Engineer: The target is a DUF6883 domain-containing protein from an unclassified Methylobacterium: MRIQGEKIVGYLLNPMHPKGGSKAKFLLRFGFTAGQPNILADALVDHYVSAPDVQMIFDAVGSRRIVCEGPIKGVDGREPWIRSVWLIEEDLYGRLLTVIPLPARRNASS

The starting nanobody is: QVQLVESGGGSVQPGESLRLSCQASGRITRRFFMAWYRQAPGKQRELVARILSNGITLYGDSAWGRFTISRDNTRNTVYLQMTSLNVEDTAVYYCNGVRVSSGLGPDDEDYWGRGTQVTVSS

Predicted complex (target, then binder):
């Protein structure tokens, strides 16, 4: 699996990004910073390996994507839910495409 | 350190089945992703199958529909079930493991077994 540093600094943690600014404001709120991109990358790896909901789908051109839905552990200890989308490349590694905040799908019965 | 040991290789006839095993030992984490590669004489090494820690399985074109990768997490063992073997499947099969560091590469750690020979001949 691969996460590009430019995806983190230039998109996911860039509140000025035209398409990603709201995602950045979400992630920054939980303590991630562009100055330490490895911290968000590490949290995304942990989200990926432990996500309770994982699907593989095909996009419109036949490429495979992995979609993970589950918590991500913030620097502040909170665990908001996200959807992460990964493109499967020809070497069968997944490259991170995006992160989407999810509403808390809380288990009312714990 | 991680050590990978393949087993289950051998000689079979076309149309037969074979199951390869790869035992991983050492410091195995949830970030350790395992795969099977193969290298036929005169060819480049190619990815056969990969299993992700979340259970998703991925197959190269040559393995699609005939091979199944699976994992026993309690034994840190990955299997490759090969069916409908043909002479073009003759190769050395290698177990591969990658420990993902932060996901930002190139800090990932890459491990290889010594390989096990699979020979398909009539």
């Amino acid at each position: 699996m691969r996460i590009q540093g430019e995806k983190i600094v230039g998109y996911l943690l860039n509140p000025m990004h035209p398409k990603g600014g709201s995602k950045a404001k979400f992630l920054l709120r939980f303590g991630f910073t562009a100055g330490q991109p490895n911290i968000l990358a590490d949290a995304l790896v942990d989200h990926y390996v432990s996500a309770p909901d994982v699907q593989m789908i095909f996009d419109a051109v036949g490429s495979r994507r992995i979609v993970c839905e589950g918590p991500i552990k913030g620097v502040d200890g909170r665990e908001p839910w996200i959807r992460s989308v990964w493109l499967i490349e020809e070497d069968l590694y997944g490259r991170l495409l995006t992160v989407i905040p999810l509403p808390a799908r809380r288990n009312a019965s714990s | 350190q991680v050590q990978l040991v393949e087993s289950g290789g051998g000689s079979v006839q076309p149309g037969e089945s074979l199951r390869l095993s790869c035992q991983a030992s050492g410091r195995i984490t949830r970030r350790f992703f395992m795969a099977w590669y193969r290298q036929a004489p005169g060819k480049q090494r190619e990815l056969v199958a990969r299993i992700l820690s979340n259970g998703i399985t991925l197959y190269g074109d040559s393995a699609w529909g005939r091979f199944t990768i699976s994992r026993d997490n309690t034994r840190n063992t990955v299997y490759l079930q090969m069916t409908s073997l043909n002479v073009e499947d003759t190769a050395v099969y290698y177990c591969n493991g990658v420990r993902v560091s932060s996901g930002l590469g190139p800090d990932d750690e890459d491990y290889w077994g010594r390989g096990t020979q699979v020979t398909v001949s009539s």

Analyst: Every structure and binding outcome here is computed rather than measured.

Engineer: Numbering each chain sequentially, what does R31F in the binder's CDR1 do?

Analyst: Arg31 forms salt bridges with target Asp42 and Asp46, hydrogen-bonds to the Asp42 backbone and rests against Val45. With phenylalanine, predicted affinity is far lower and no reliable binding mode emerges. An uncharged ring cannot pair with those aspartates, which probably explains the loss.

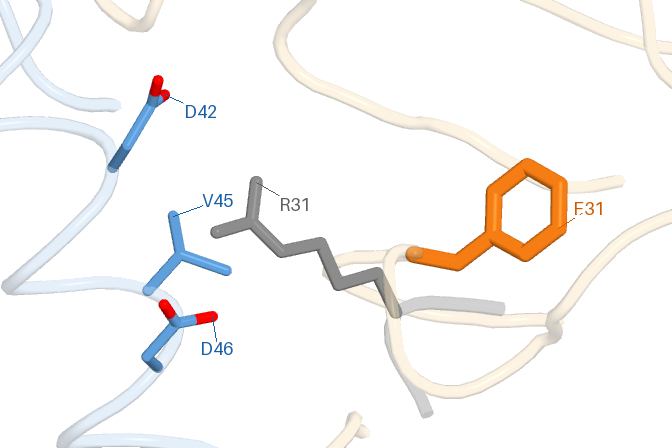
R31F beside target Asp42, Val45 and Asp46, with the old side chain gray, the new one orange and target residues blue. Throughout, dashed lines are the polar contacts of just the one model drawn; only those that persist from model to model count as bonds in the text.

Engineer: What about V100F+D108V in CDR3?

Analyst: Val100 lies against target Val45, while Asp108 has no lasting contact. The candidate scores below the incumbent, still the starting design, and its placement is uncertain. The ring may be too bulky, but either substitution could be responsible.

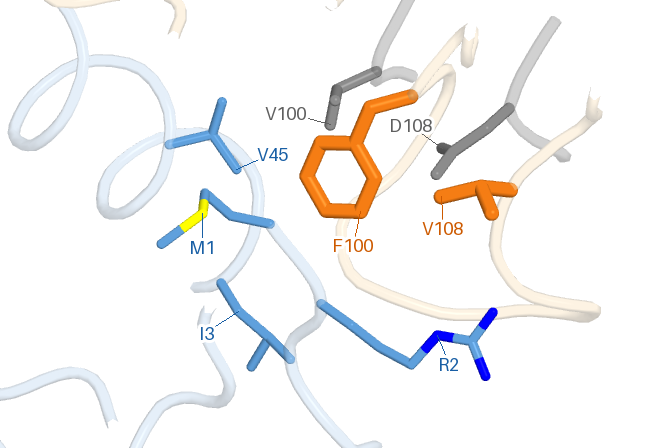
V100F+D108V with target Met1, Arg2, Ile3 and Val45.

Engineer: And D108Y alone, at that noncontacting position?

Analyst: Computed binding goes down. Tyr108 finds no partner, but CDR3 rearranges: Val100 leaves target Val45, Val98 reaches target Tyr93, and Gly105 replaces Gly103 in bonding to the target's Ile3 backbone. Asp108 may help shape the loop.

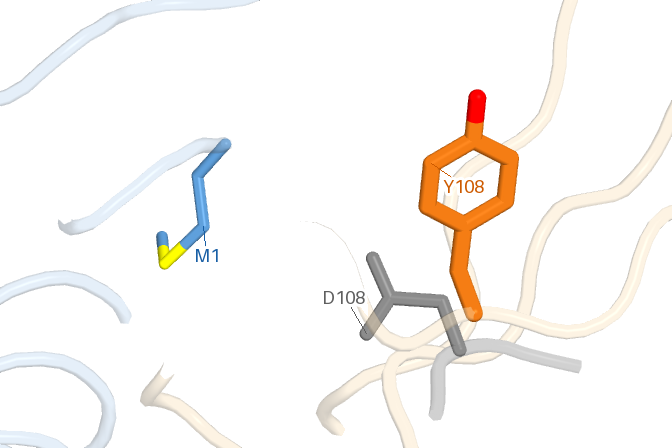
D108Y with target Met1.

Engineer: How does R31Y+R50Q+L52M fare?

Analyst: Arg31 holds the target aspartates; in CDR2, Arg50 touches target Tyr93 and Leu52 touches Tyr48. This candidate is far inferior by the score, with no dependable placement. Losing Arg31's charge could suffice, though the other substitutions may contribute.

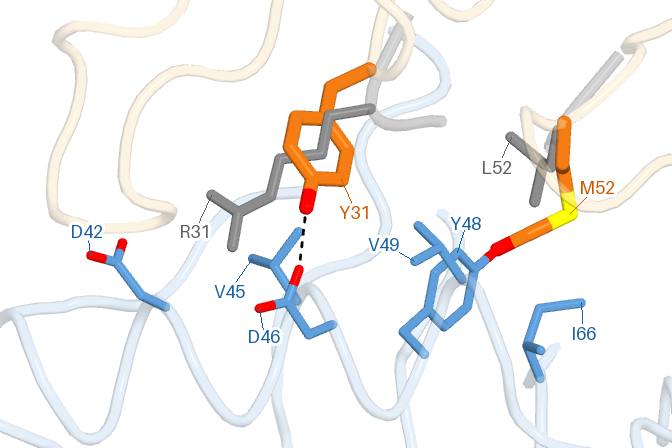
R31Y and L52M with target Asp42, Val45, Asp46, Tyr48, Val49 and Ile66.

Engineer: What happens with R30K+D108G?

Analyst: Arg30 in CDR1 grazes target Val49, and Asp108 has no regular partner. The result is less likely to bind, by the model. Lys30 brushes target Val49 and Ser50, while binder Leu104 loses target Ile3. Glycine might loosen CDR3, but its effect isn't isolated.

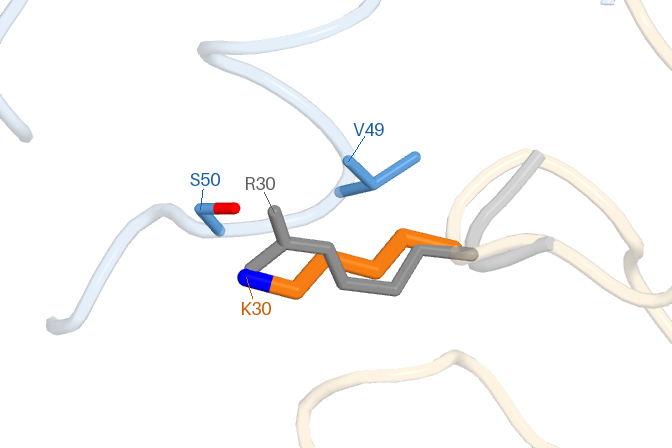
R30K with target Val49 and Ser50.

Engineer: And N54H in CDR2?

Analyst: Asn54 sits against target Val54. Predicted affinity is higher, so this becomes the incumbent. His54 keeps that contact, lies against target Tyr48 and hydrogen-bonds to its backbone. Binder Arg50 also gains target Leu92 and a bond to the Asp91 backbone. Histidine probably suits this spot by combining a flat packing surface with hydrogen-bonding nitrogens.

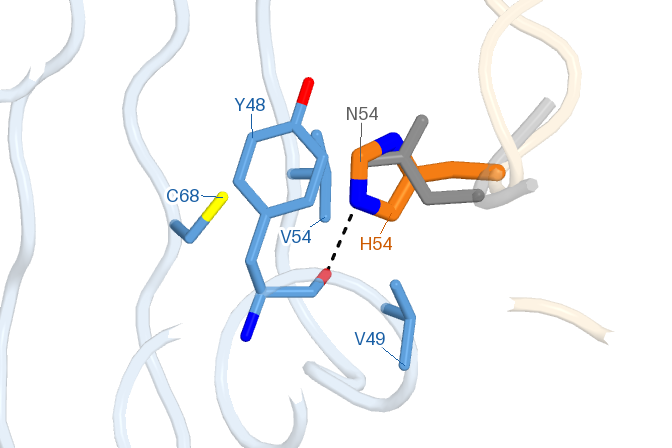
N54H with target Tyr48, Val49, Val54 and Cys68.

Engineer: What does R31W+Y59F do?

Analyst: Arg31 pairs with the target aspartates, and Tyr59 in CDR2 skims target Arg64 and Leu92. Computed binding drops sharply. Trp31 only brushes target Val49, and Phe59 only Leu92. Binder Arg30 takes over the salt bridge to target Asp46, while Phe33 loses target Met1 and Tyr48. CDR1 seems to shift, without making up for the missing arginine.

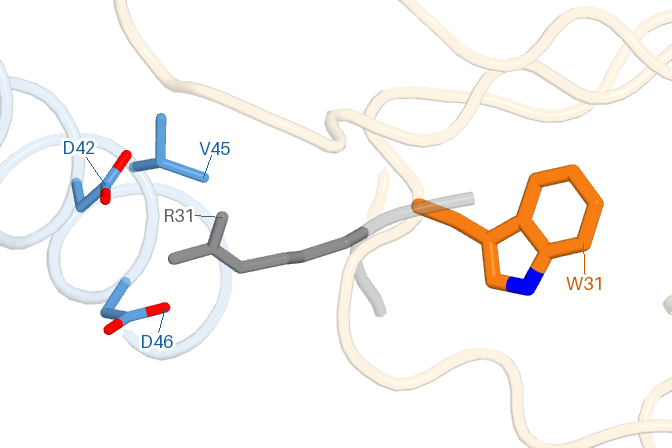
R31W with target Asp42, Val45 and Asp46.

Engineer: How about G55D+D110E, in CDR2 and CDR3?

Analyst: Neither original residue consistently touches the target. The pair scores above the incumbent and is carried forward. The new residues make no lasting contacts either, but binder Leu52 trades target Ile66 for Tyr93, Ser53 gains target Tyr48, and His54 gains target Ala51. CDR2 may settle differently; the contacts don't show which substitution helps.

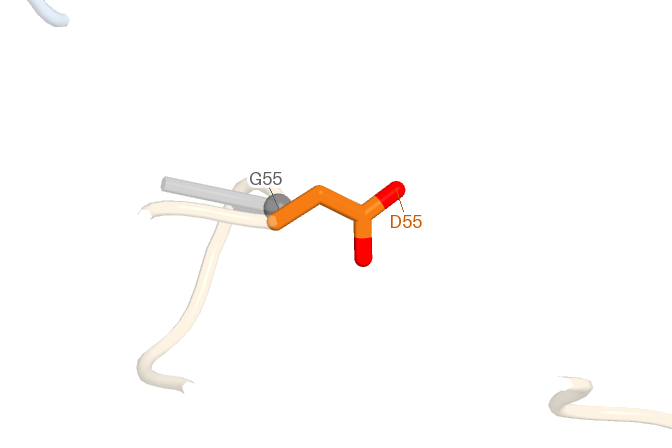
G55D, with no target residue close enough to draw.

Engineer: And L52F+G103L?

Analyst: Leu52 rests on target Tyr93, and Gly103 in CDR3 bonds backbone to backbone with target Ile3. The candidate is much less likely to bind, by the model, and has no convincing docked position. Both substitutions add bulk, so crowding at either site is plausible.

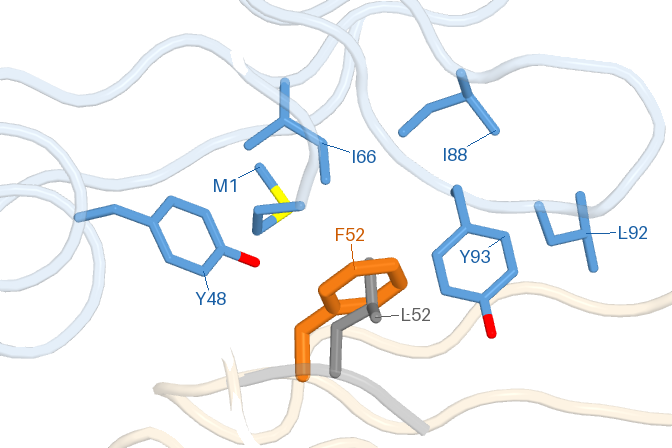
L52F with target Met1, Tyr48, Ile66, Ile88, Leu92 and Tyr93.

Engineer: What comes of R30H+Y59I?

Analyst: Arg30 now leans on target Val49 and hydrogen-bonds to its backbone and to Ser50; Tyr59 grazes target Arg64 and Leu92. Predicted affinity is lower. His30 still touches Val49 but makes neither bond, while Ile59 keeps the light contacts. Arginine's reach may matter, though the substitutions aren't separated.

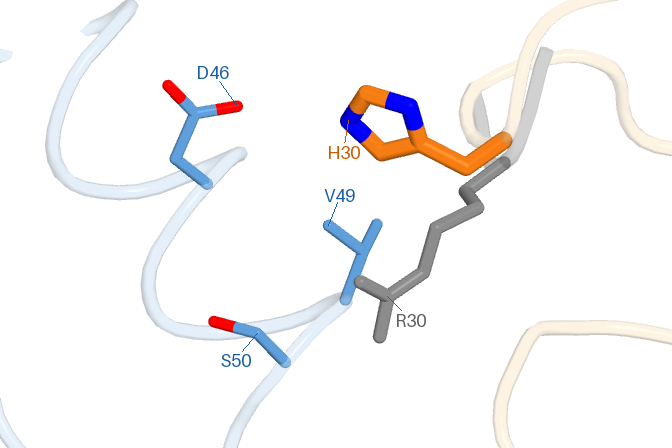
R30H with target Asp46, Val49 and Ser50.

Engineer: And R30S+F32I+L52T?

Analyst: Arg30 bonds to target Val49 and Ser50, Phe32 in CDR1 has no steady partner, and Leu52 meets target Tyr93. The combination is inferior by the score. Ser30 touches Val49 without those bonds, Ile32 stays clear, and Thr52 merely brushes target Tyr48 and Ile66. The shorter side chains at 30 and 52 may both fall short.

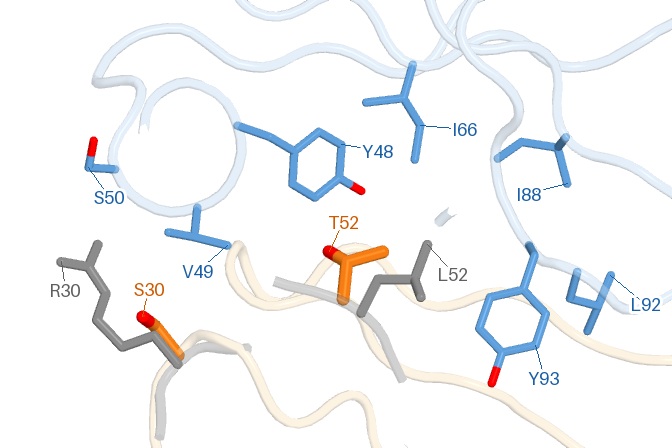
L52T and R30S with target Tyr48, Val49, Ser50, Ile66, Ile88, Leu92 and Tyr93.

Engineer: What about F32L by itself?

Analyst: Phe32 has no persistent target contact. Computed binding is about level, so the incumbent stays. Leu32 also stays clear, though binder Phe33 loses target Tyr93 and His54 loses target Ala51. The ring at 32 appears dispensable.

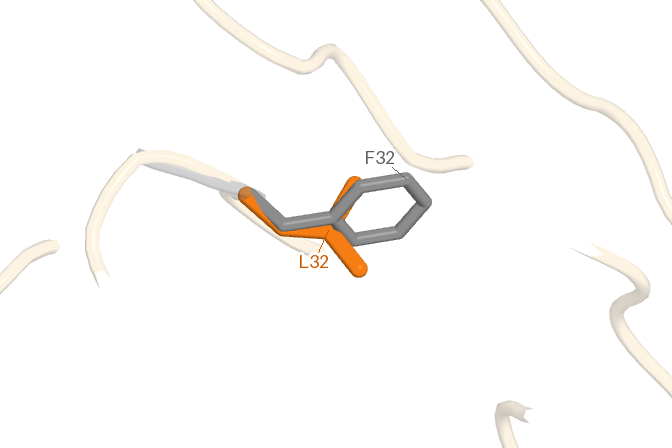
F32L, with no target residue near enough to show.

Engineer: How does R31G+R50K+L58F do?

Analyst: Arg31 holds the target aspartates, Arg50 hydrogen-bonds to target Tyr93 and the Asp91 backbone, and Leu58 in CDR2 nestles against target Met56, Ile88 and Leu92. The candidate scores far below the incumbent, and its position is unresolved. That fits the earlier losses on replacing Arg31, though all three substitutions could hurt.

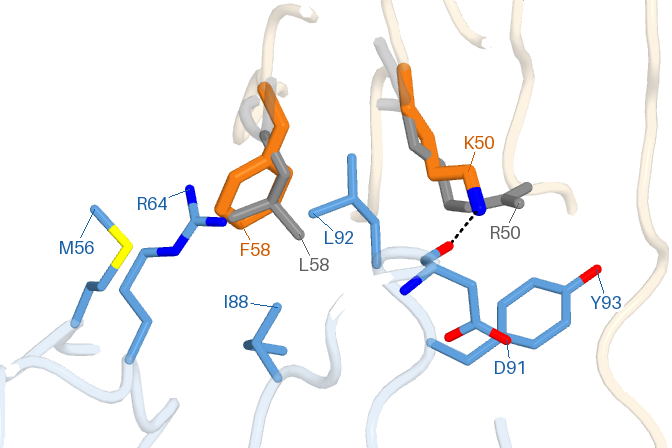
L58F and R50K with target Met56, Arg64, Ile88, Asp91, Leu92 and Tyr93.

Engineer: And L52F alone?

Analyst: Leu52 lies against target Tyr93. Predicted affinity is much lower, so this substitution is damaging even without G103L. Phe52 contacts target Ile66 instead, binder Phe33 loses Tyr93, and Ser53 loses target Tyr48. The rigid ring probably fits this hydrophobic patch poorly and displaces its neighbors.

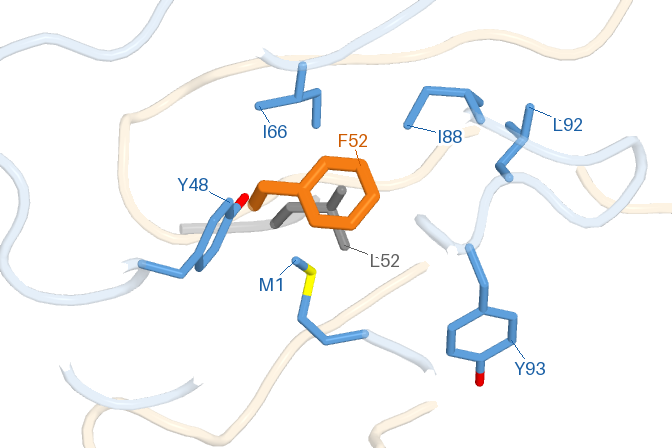
L52F with target Met1, Tyr48, Ile66, Ile88, Leu92 and Tyr93.

Engineer: What about V100I+S101I+P106D in CDR3?

Analyst: Val100 touches target Val45, Ser101 grazes target Asp42, and Pro106 has no regular partner. This candidate is superior by the score and becomes the incumbent. The new residues keep the same pattern, while binder Leu104 loses target Ile3. Isoleucine might cover Val45 better, but the contacts don't explain the gain or single out a substitution.

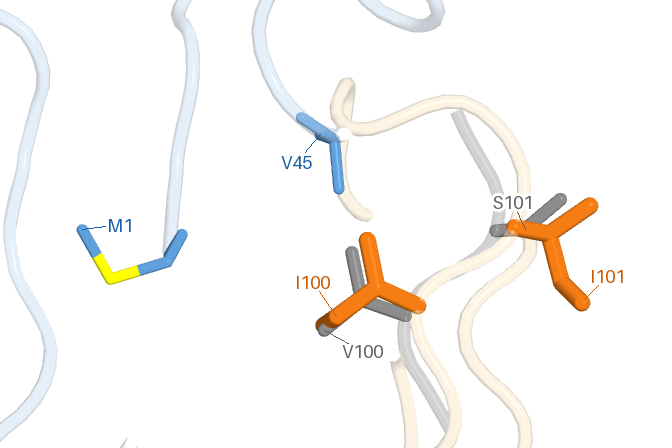
V100I and S101I with target Met1 and Val45.

Engineer: And S53L+H54P?

Analyst: Ser53 touches target Tyr48; His54 bonds to that residue's backbone and contacts target Tyr48, Ala51 and Val54. Predicted affinity is essentially unchanged, and the incumbent remains. Pro54 loses those contacts, but Leu53 spans target Tyr48 and Val54, and binder Ile56 also reaches Val54. Hydrophobic packing may compensate for the missing histidine.

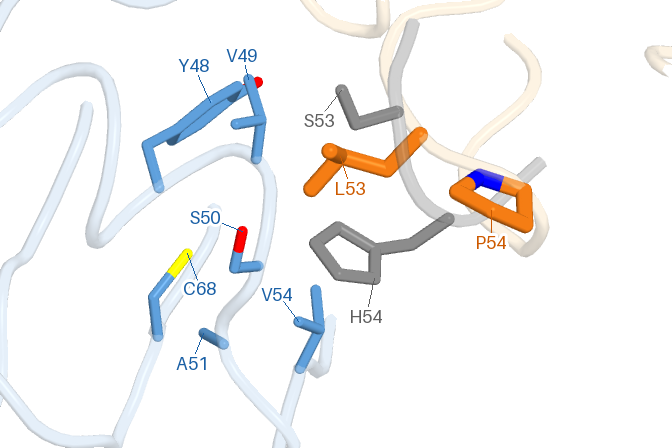
S53L+H54P with target Tyr48, Val49, Ser50, Ala51, Val54 and Cys68.

Engineer: What does L58Y do?

Analyst: Leu58 sits among target Met56, Ile88 and Leu92. Computed binding goes down steeply. Tyr58 keeps Ile88 but swaps the others for target Arg64. Binder framework Leu47 loses target Asp91 and Leu92, and Arg50 trades its bond to target Tyr93 for one to the Glu90 backbone. The larger, more polar ring probably pries this edge apart.

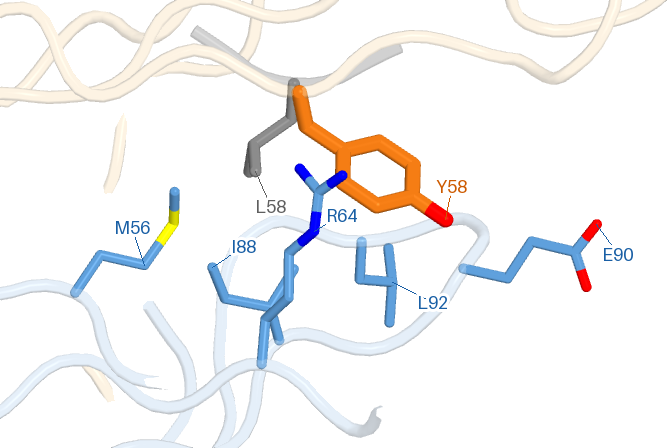
L58Y with target Met56, Arg64, Ile88, Glu90 and Leu92.

Engineer: Which design is best overall?

Analyst: The one carrying N54H+G55D+V100I+S101I+P106D+D110E. It scores far above the start, with a confidently predicted interface: QVQLVESGGGSVQPGESLRLSCQASGRITRRFFMAWYRQAPGKQRELVARILSHDITLYGDSAWGRFTISRDNTRNTVYLQMTSLNVEDTAVYYCNGVRIISGLGDDDEEYWGRGTQVTVSS

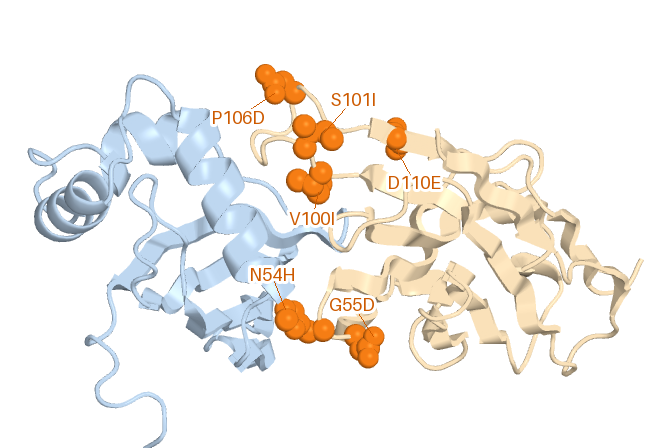
The final complex, target pale blue and binder pale orange, with side chains that differ from the start as orange spheres.

Engineer: What does this target want from a binder?

Analyst: The predictions favor arginine at binder position 31, facing the target's helical Asp42 and Asp46; every candidate replacing it scores far lower. They favor leucine at 52, against target Tyr93, and at 58, against target Met56, Ile88 and Leu92. Histidine at 54 supplies packing and a backbone hydrogen bond at target Tyr48, though Leu53 with Pro54 does about as well.

With less certainty, since these change only in combinations, they favor Arg30 bonding to target Ser50, Arg50 bonding to target Asp91 and Tyr93, an aliphatic residue at 100 against target Val45, and Gly103 along the target's Ile3 backbone.

The changes to avoid are removing Arg31's charge, putting aromatic rings at 52 or 58, and replacing Asp108, which appears to matter despite having no steady target contact.